How can a binder cover a surface where nonpolar side chains lie among polar and charged ones, each needing a different kind of partner? That is the problem posed by a largely helical site on the CdiI immunity protein domain-containing protein from Pseudomonadota.

Target sequence: MRNDPAYLASLGELATLKNAIGAWFHQDAYLDFASDEDVWDDMFAGHDSEARQLLMAQIAALLQRSDDAIVGLWNSQAHSHTFASGAEARHFFGSMLEYFYGRGHVA

Starting minibinder, 82 residues: EEEEEEEEEEEEEEEEESFLINIEVLLAMLIVAIQSILEEAAEEGGGPGDIDEVREAIIEKIEKRLEMIIEEIEEYEERLRR

Co-folded model of the target and the binder:
């Protein structure tokens, strides 16, 4: 279901990222996970190698957009919490990207 | 035989794409780090001495990310030699 090409196409631009945010940051996410890093670990594990690269590339692409665009993507998909400002949203995605990079790039 | 050649070309394209994605990721991380430094400086009501500290913090982030980019290049070159 999550990797269904028709569903992913229906999400449009940045579909891999939108799907991941909606699936992992649902209204009860922090009942299942103790921290942001626990959610991120499960999210990364829930994507195969190709999907992980797409996810990271799409986060990087999102971070080059305006604060409003970043908050807009989050508000359209996430139900776990909101951000007080666009700067907070940008920092969250940046931290998530850094976490994924370090996990995918084991030294 | 032709299928093997197509698979090799696809593998090379995937390695190049993966490398370029990793570079884009590192640049995005650098930009976010610089934005955080500038936001902290603005919140502290920056004076003239704070400008020098902000400059040094930004340079440090740039230097760290350049080291990581060099590592990505070296790893990519190693994969091409196999």
């Amino acid at each position: 279901m999550r990797n269904d090409p028709a569903y992913l196409a229906s999400l449009g631009e940045l579909a891999t990222l939108k799907n991941a945010i909606g699936a992992w940051f649902h209204q009860d996410a922090y009942l299942d996970f103790a921290s942001d890093e626990d959610v991120w670990d499960d999210m990364f594990a829930g994507h195969d190698s190709e999907a992980r690269q797409l996810l990271m590339a799409q986060i990087a692409a999102l971070l080059q957009r305006s604060d409003d665009a970043i908050v807009g993507l989050w508000n359209s998909q996430a139900h776990s919490h909101t951000f007080a400002s666009g700067a907070e949203a940008r920092h969250f995605f940046g931290s998530m990207l850094e976490y994924f990079y370090g996990r995918g790039h084991v030294a | 035989e032709e299928e093997e050649e197509e698979e090799e070309e696809e593998e090379e394209e995937e390695e190049e794409e993966s490398f370029l994605i990793n570079i884009e990721v590192l640049l995005a991380m650098l930009i976010v780090a610089i934005q955080s430094i500038l936001e902290e400086a603005a919140e502290e009501g920056g004076g003239p001495g704070d400008i020098d500290e902000v400059r040094e913090a930004i340079i440090e982030k740039i230097e760290k990310r350049l080291e990581m980019i060099i590592e990505e290049i070296e790893e990519y070159e190693e994969r091409l030699r196999r």

All structures and outcomes here are computed, not measured, with changes in binding judged by how a structure prediction model scores each interface. Each variant is made from, and compared with, the parent sequence, meaning the best binder so far.

What happens with E8K+M29I, both in the binder's first helix?

Result: The variant is superior by the score and becomes the parent sequence. Position 8 has no lasting contact with the target before or after. At position 29, isoleucine keeps methionine's contacts with target L97 and E98 but no longer reaches Y101. The compact, branched side chain may fit better, though this pair alone cannot assign the credit.

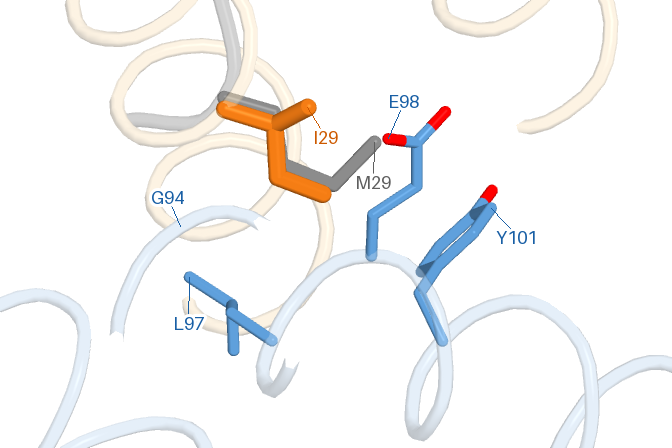
M29I beside target G94, L97, E98 and Y101, with the old side chain in gray, the new one in orange and target residues in blue. Only one of the repeated predictions is pictured each time, with dashes for its possible hydrogen bonds; the text follows the consensus of the predictions, so the two can differ.

How does E72K, in the second helix, fare?

Result: It is predicted to be severely damaging and is discarded. Binder E72 lies against target Y101 and hydrogen bonds to both Y101 and H105. With lysine, the model cannot place the binder reliably. Lysine cannot accept hydrogen bonds as a carboxylate does, which is a likely cause.

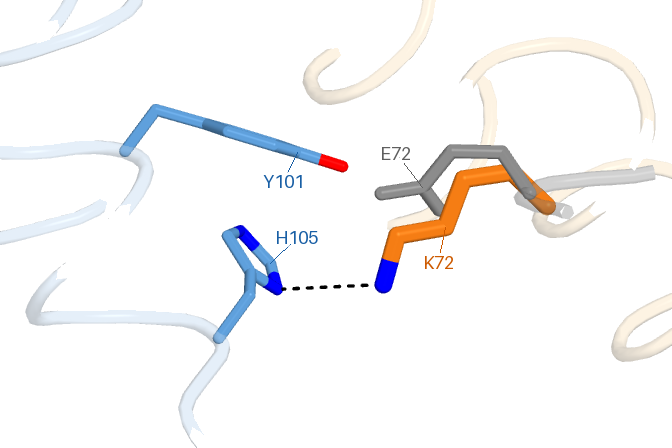
E72K with target Y101 and H105.

What does S36D do in the first helix?

Result: The edit is predicted to be advantageous and is carried forward. Serine only grazes target H91, whereas aspartate rests against it and forms a hydrogen bond. The carboxylate appears to give the histidine ring a useful polar partner.

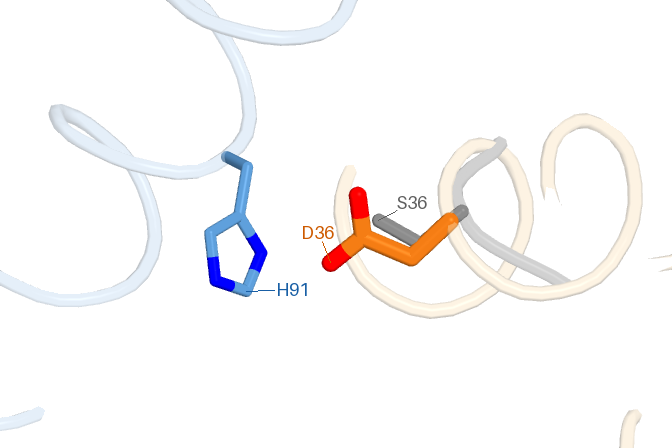
S36D with target H91.

What follows from N22T+I29V?

Result: The pair is inferior by the score and is dropped. Binder position 22 still meets target Y101, and position 29 still meets L97 and E98, so the contacts do not explain the decline. Smaller side chains may fit less snugly, but neither edit can be singled out.

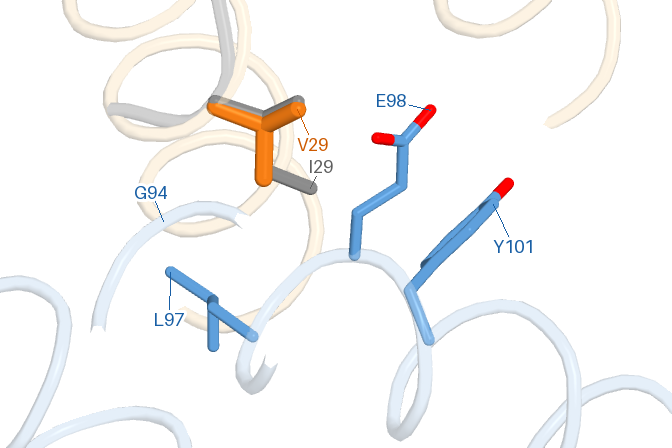
I29V with target G94, L97, E98 and Y101.

How does the interface respond to V25Y?

Result: Tyrosine is predicted to be damaging, so valine stays. Binder V25 sits against target M56, L97 and Y101. Tyrosine keeps M56 and L97 but exchanges Y101 for A57 and A60. Meanwhile, binder S18 loses its hydrogen bond to target Q53, and binder I21 loses contact with Q53 and A57. The large ring probably pushes this stretch of helix out of place.

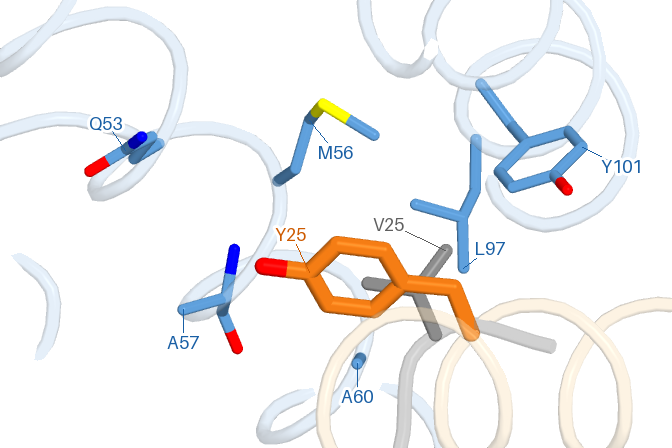
V25Y among target Q53, M56, A57, A60, L97 and Y101.

What about V25D+E72D, one edit in each helix?

Result: This variant is far inferior by the score and is not kept. No dependable binding arrangement emerges. Aspartate at 25 would put a charge against nonpolar target M56 and L97, while aspartate at 72 may be too short to reach target Y101 and H105. Either or both could be responsible.

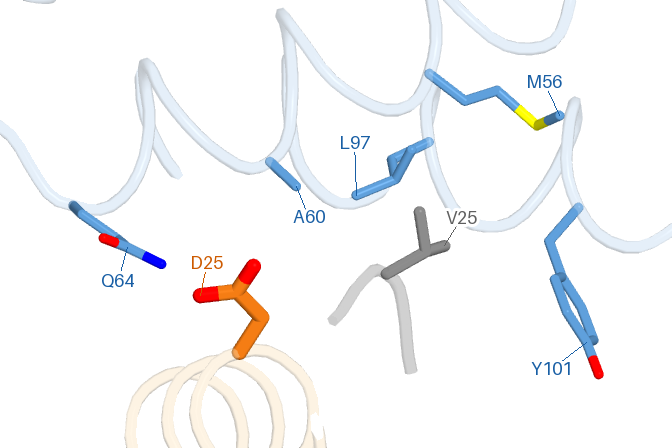
V25D, with the variant laid onto the parent sequence's pose, near target M56, A60, Q64, L97 and Y101.

What is the effect of I29Q?

Result: The edit is predicted to be severely damaging, and isoleucine remains. Binder I29 packs against target L97 and E98, but with glutamine the binder's placement becomes uncertain. A plausible reason is the cost of burying a polar amide against leucine.

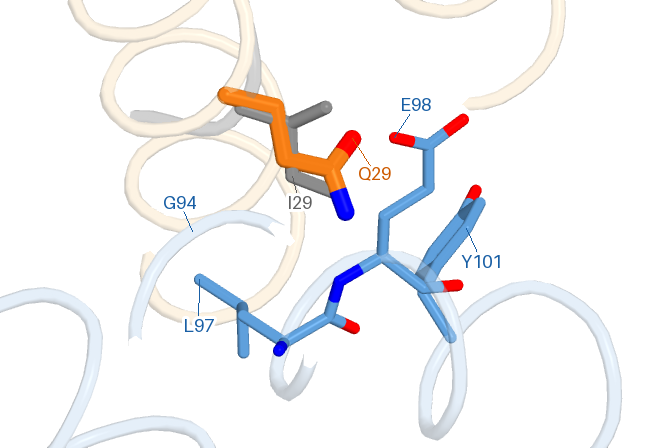
I29Q with target G94, L97, E98 and Y101.

How does I21D compare with the parent sequence?

Result: It is inferior by the score and is set aside. Isoleucine leans on target Q53 and A57, while aspartate makes no consistent contact. A short, charged side chain probably prefers water to the methyl group of target A57.

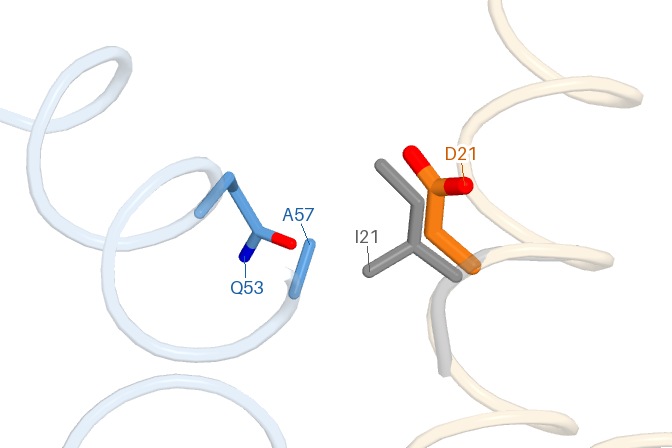
I21D with target Q53 and A57.

What does R65Y do in the second helix?

Result: The variant is superior by the score, and R65Y joins the parent sequence. Arginine's salt bridge to target E98 gives way to a hydrogen bond from tyrosine, and binder K64 now forms a salt bridge with E98. The gain may come from giving that carboxylate both a neutral donor and a charged partner.

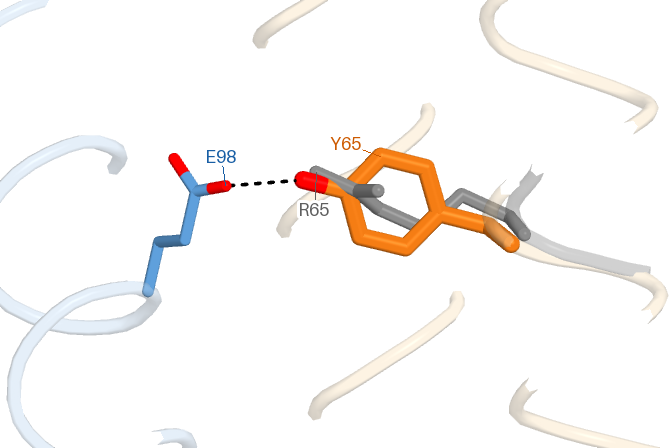
R65Y with target E98.

What happens when I29M restores the starting residue?

Result: The reversal is predicted to be damaging, so I29 is retained. Methionine keeps target L97 and E98 and adds Y101, and binder E72 gains packing against target H105. However, binder Y65 loses its hydrogen bond to target E98, perhaps disturbed by the longer side chain. This single edit shows that the model prefers isoleucine in this background, despite methionine's extra contacts.

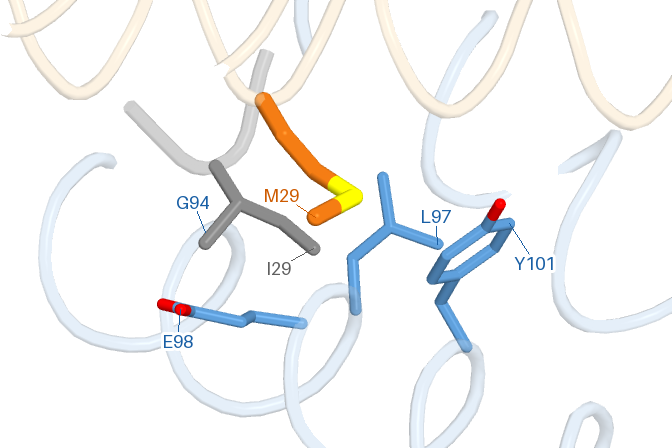
I29M with target G94, L97, E98 and Y101.

How does I21V+M68Q fare?

Result: The pair is predicted to be tolerated, but brings no gain and is not adopted. Valine preserves the contacts with target Q53 and A57, suggesting that a smaller nonpolar group suffices. Binder position 68 only brushes target Y101 with either residue.

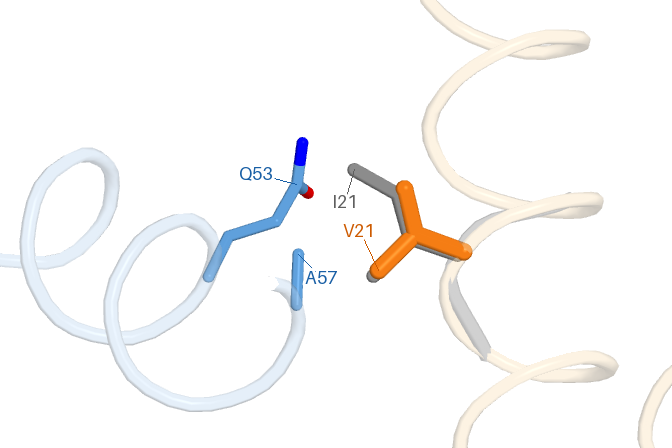
I21V with target Q53 and A57.

What does M68L change?

Result: The score is essentially level, and the parent sequence stands. Leucine, like methionine, hardly reaches target Y101, so this position probably contributes little in the current complex.

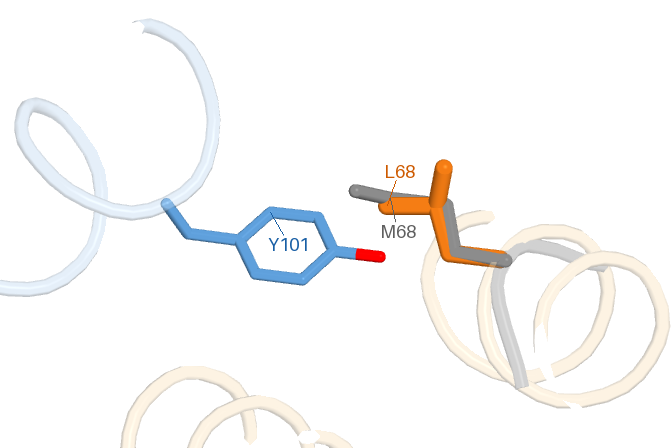
M68L with target Y101.

What comes of I31Q in the first helix?

Result: It is comparable by the score and is not carried forward. Isoleucine has no regular target partner, while glutamine hydrogen bonds to target Q64. The new bond may merely replace those that both amides would make with water.

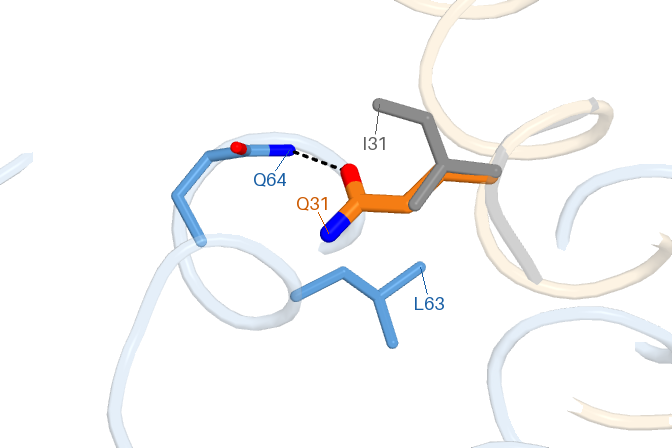
I31Q, with the old binder laid onto the new pose, near target L63 and Q64.

How does the design respond to E24A?

Result: Alanine is predicted to be tolerated, without displacing the parent sequence. Both side chains make only marginal contact with target A60, which may explain why removing the charge matters so little.

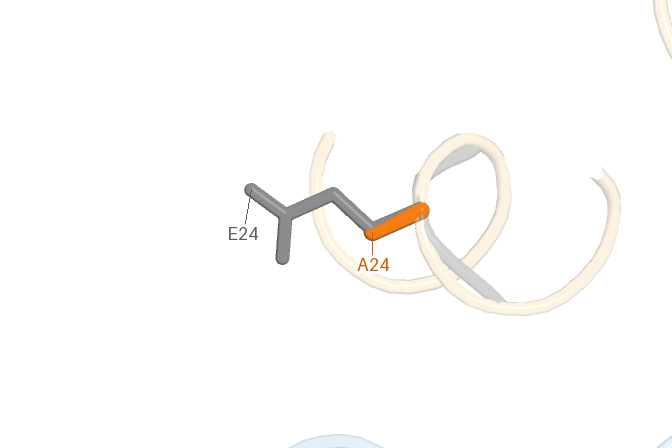
E24A, with no target residue near enough to be drawn.

What is the outcome of V25A+I31Q?

Result: The variant is about equal by the score, and neither edit is kept. Alanine retains target L97 but loses M56 and Y101, while binder Q31 again bonds to target Q64. Since I31Q alone is neutral, alanine seems acceptable at 25, although the new bond could be offsetting some loss.

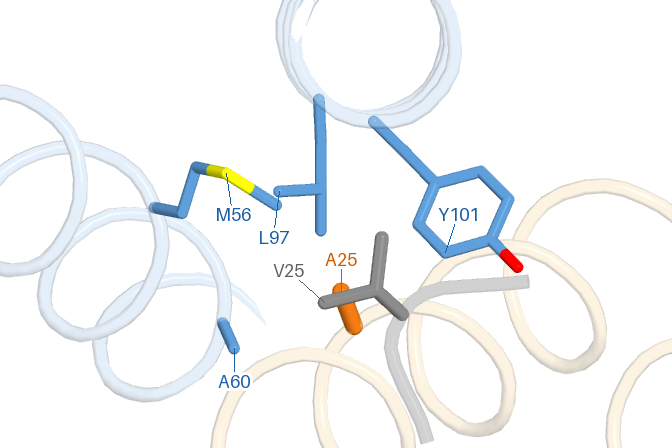
V25A with target M56, A60, L97 and Y101.

What happens with V25L?

Result: Leucine is inferior by the score, and valine stays. It touches target M56 and Y101 but loses L97. Binder I29 gains contact with target Y101, while binder S18 loses its hydrogen bond to target Q53. As with tyrosine, extra bulk seems to shift the helix.

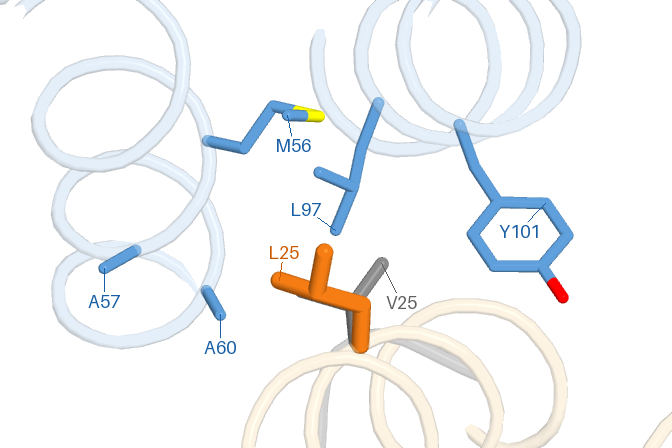
V25L with target M56, A57, A60, L97 and Y101.

The best design carries E8K+M29I+S36D+R65Y. It is far superior to the start by the score, and its interface is predicted with confidence.

Final sequence: EEEEEEEKEEEEEEEEESFLINIEVLLAILIVAIQDILEEAAEEGGGPGDIDEVREAIIEKIEKYLEMIIEEIEEYEERLRR

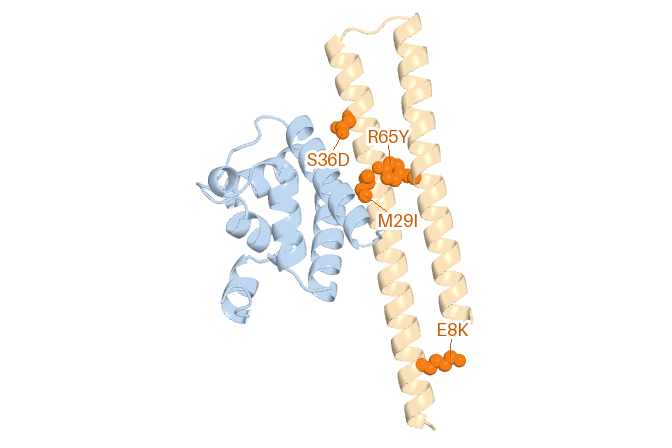
The whole final complex, with the target in pale blue, the binder in pale orange and side chains that differ from the start as orange spheres.

The predictions favor a nonpolar stripe along the binder's first helix. Position 21 suits isoleucine or valine against target Q53 and A57. Position 25 calls for a small nonpolar residue such as valine against target M56, L97 and Y101, and position 29 does best with isoleucine against target L97 and E98. Binder L26, A28 and V32 extend the stripe, though no variant tests them.

Around this stripe, the model favors matched polar partners: binder D36 for target H91, binder K64 and Y65 for target E98, and binder E72 for target Y101 and H105. Binder S18 also hydrogen bonds to target Q53, while binder positions 24, 31 and 68 accept the edits tried. The predictions argue against aspartate at 21, bulk at 25, glutamine or methionine at 29, lysine at 72, and the pairs N22T+I29V and V25D+E72D.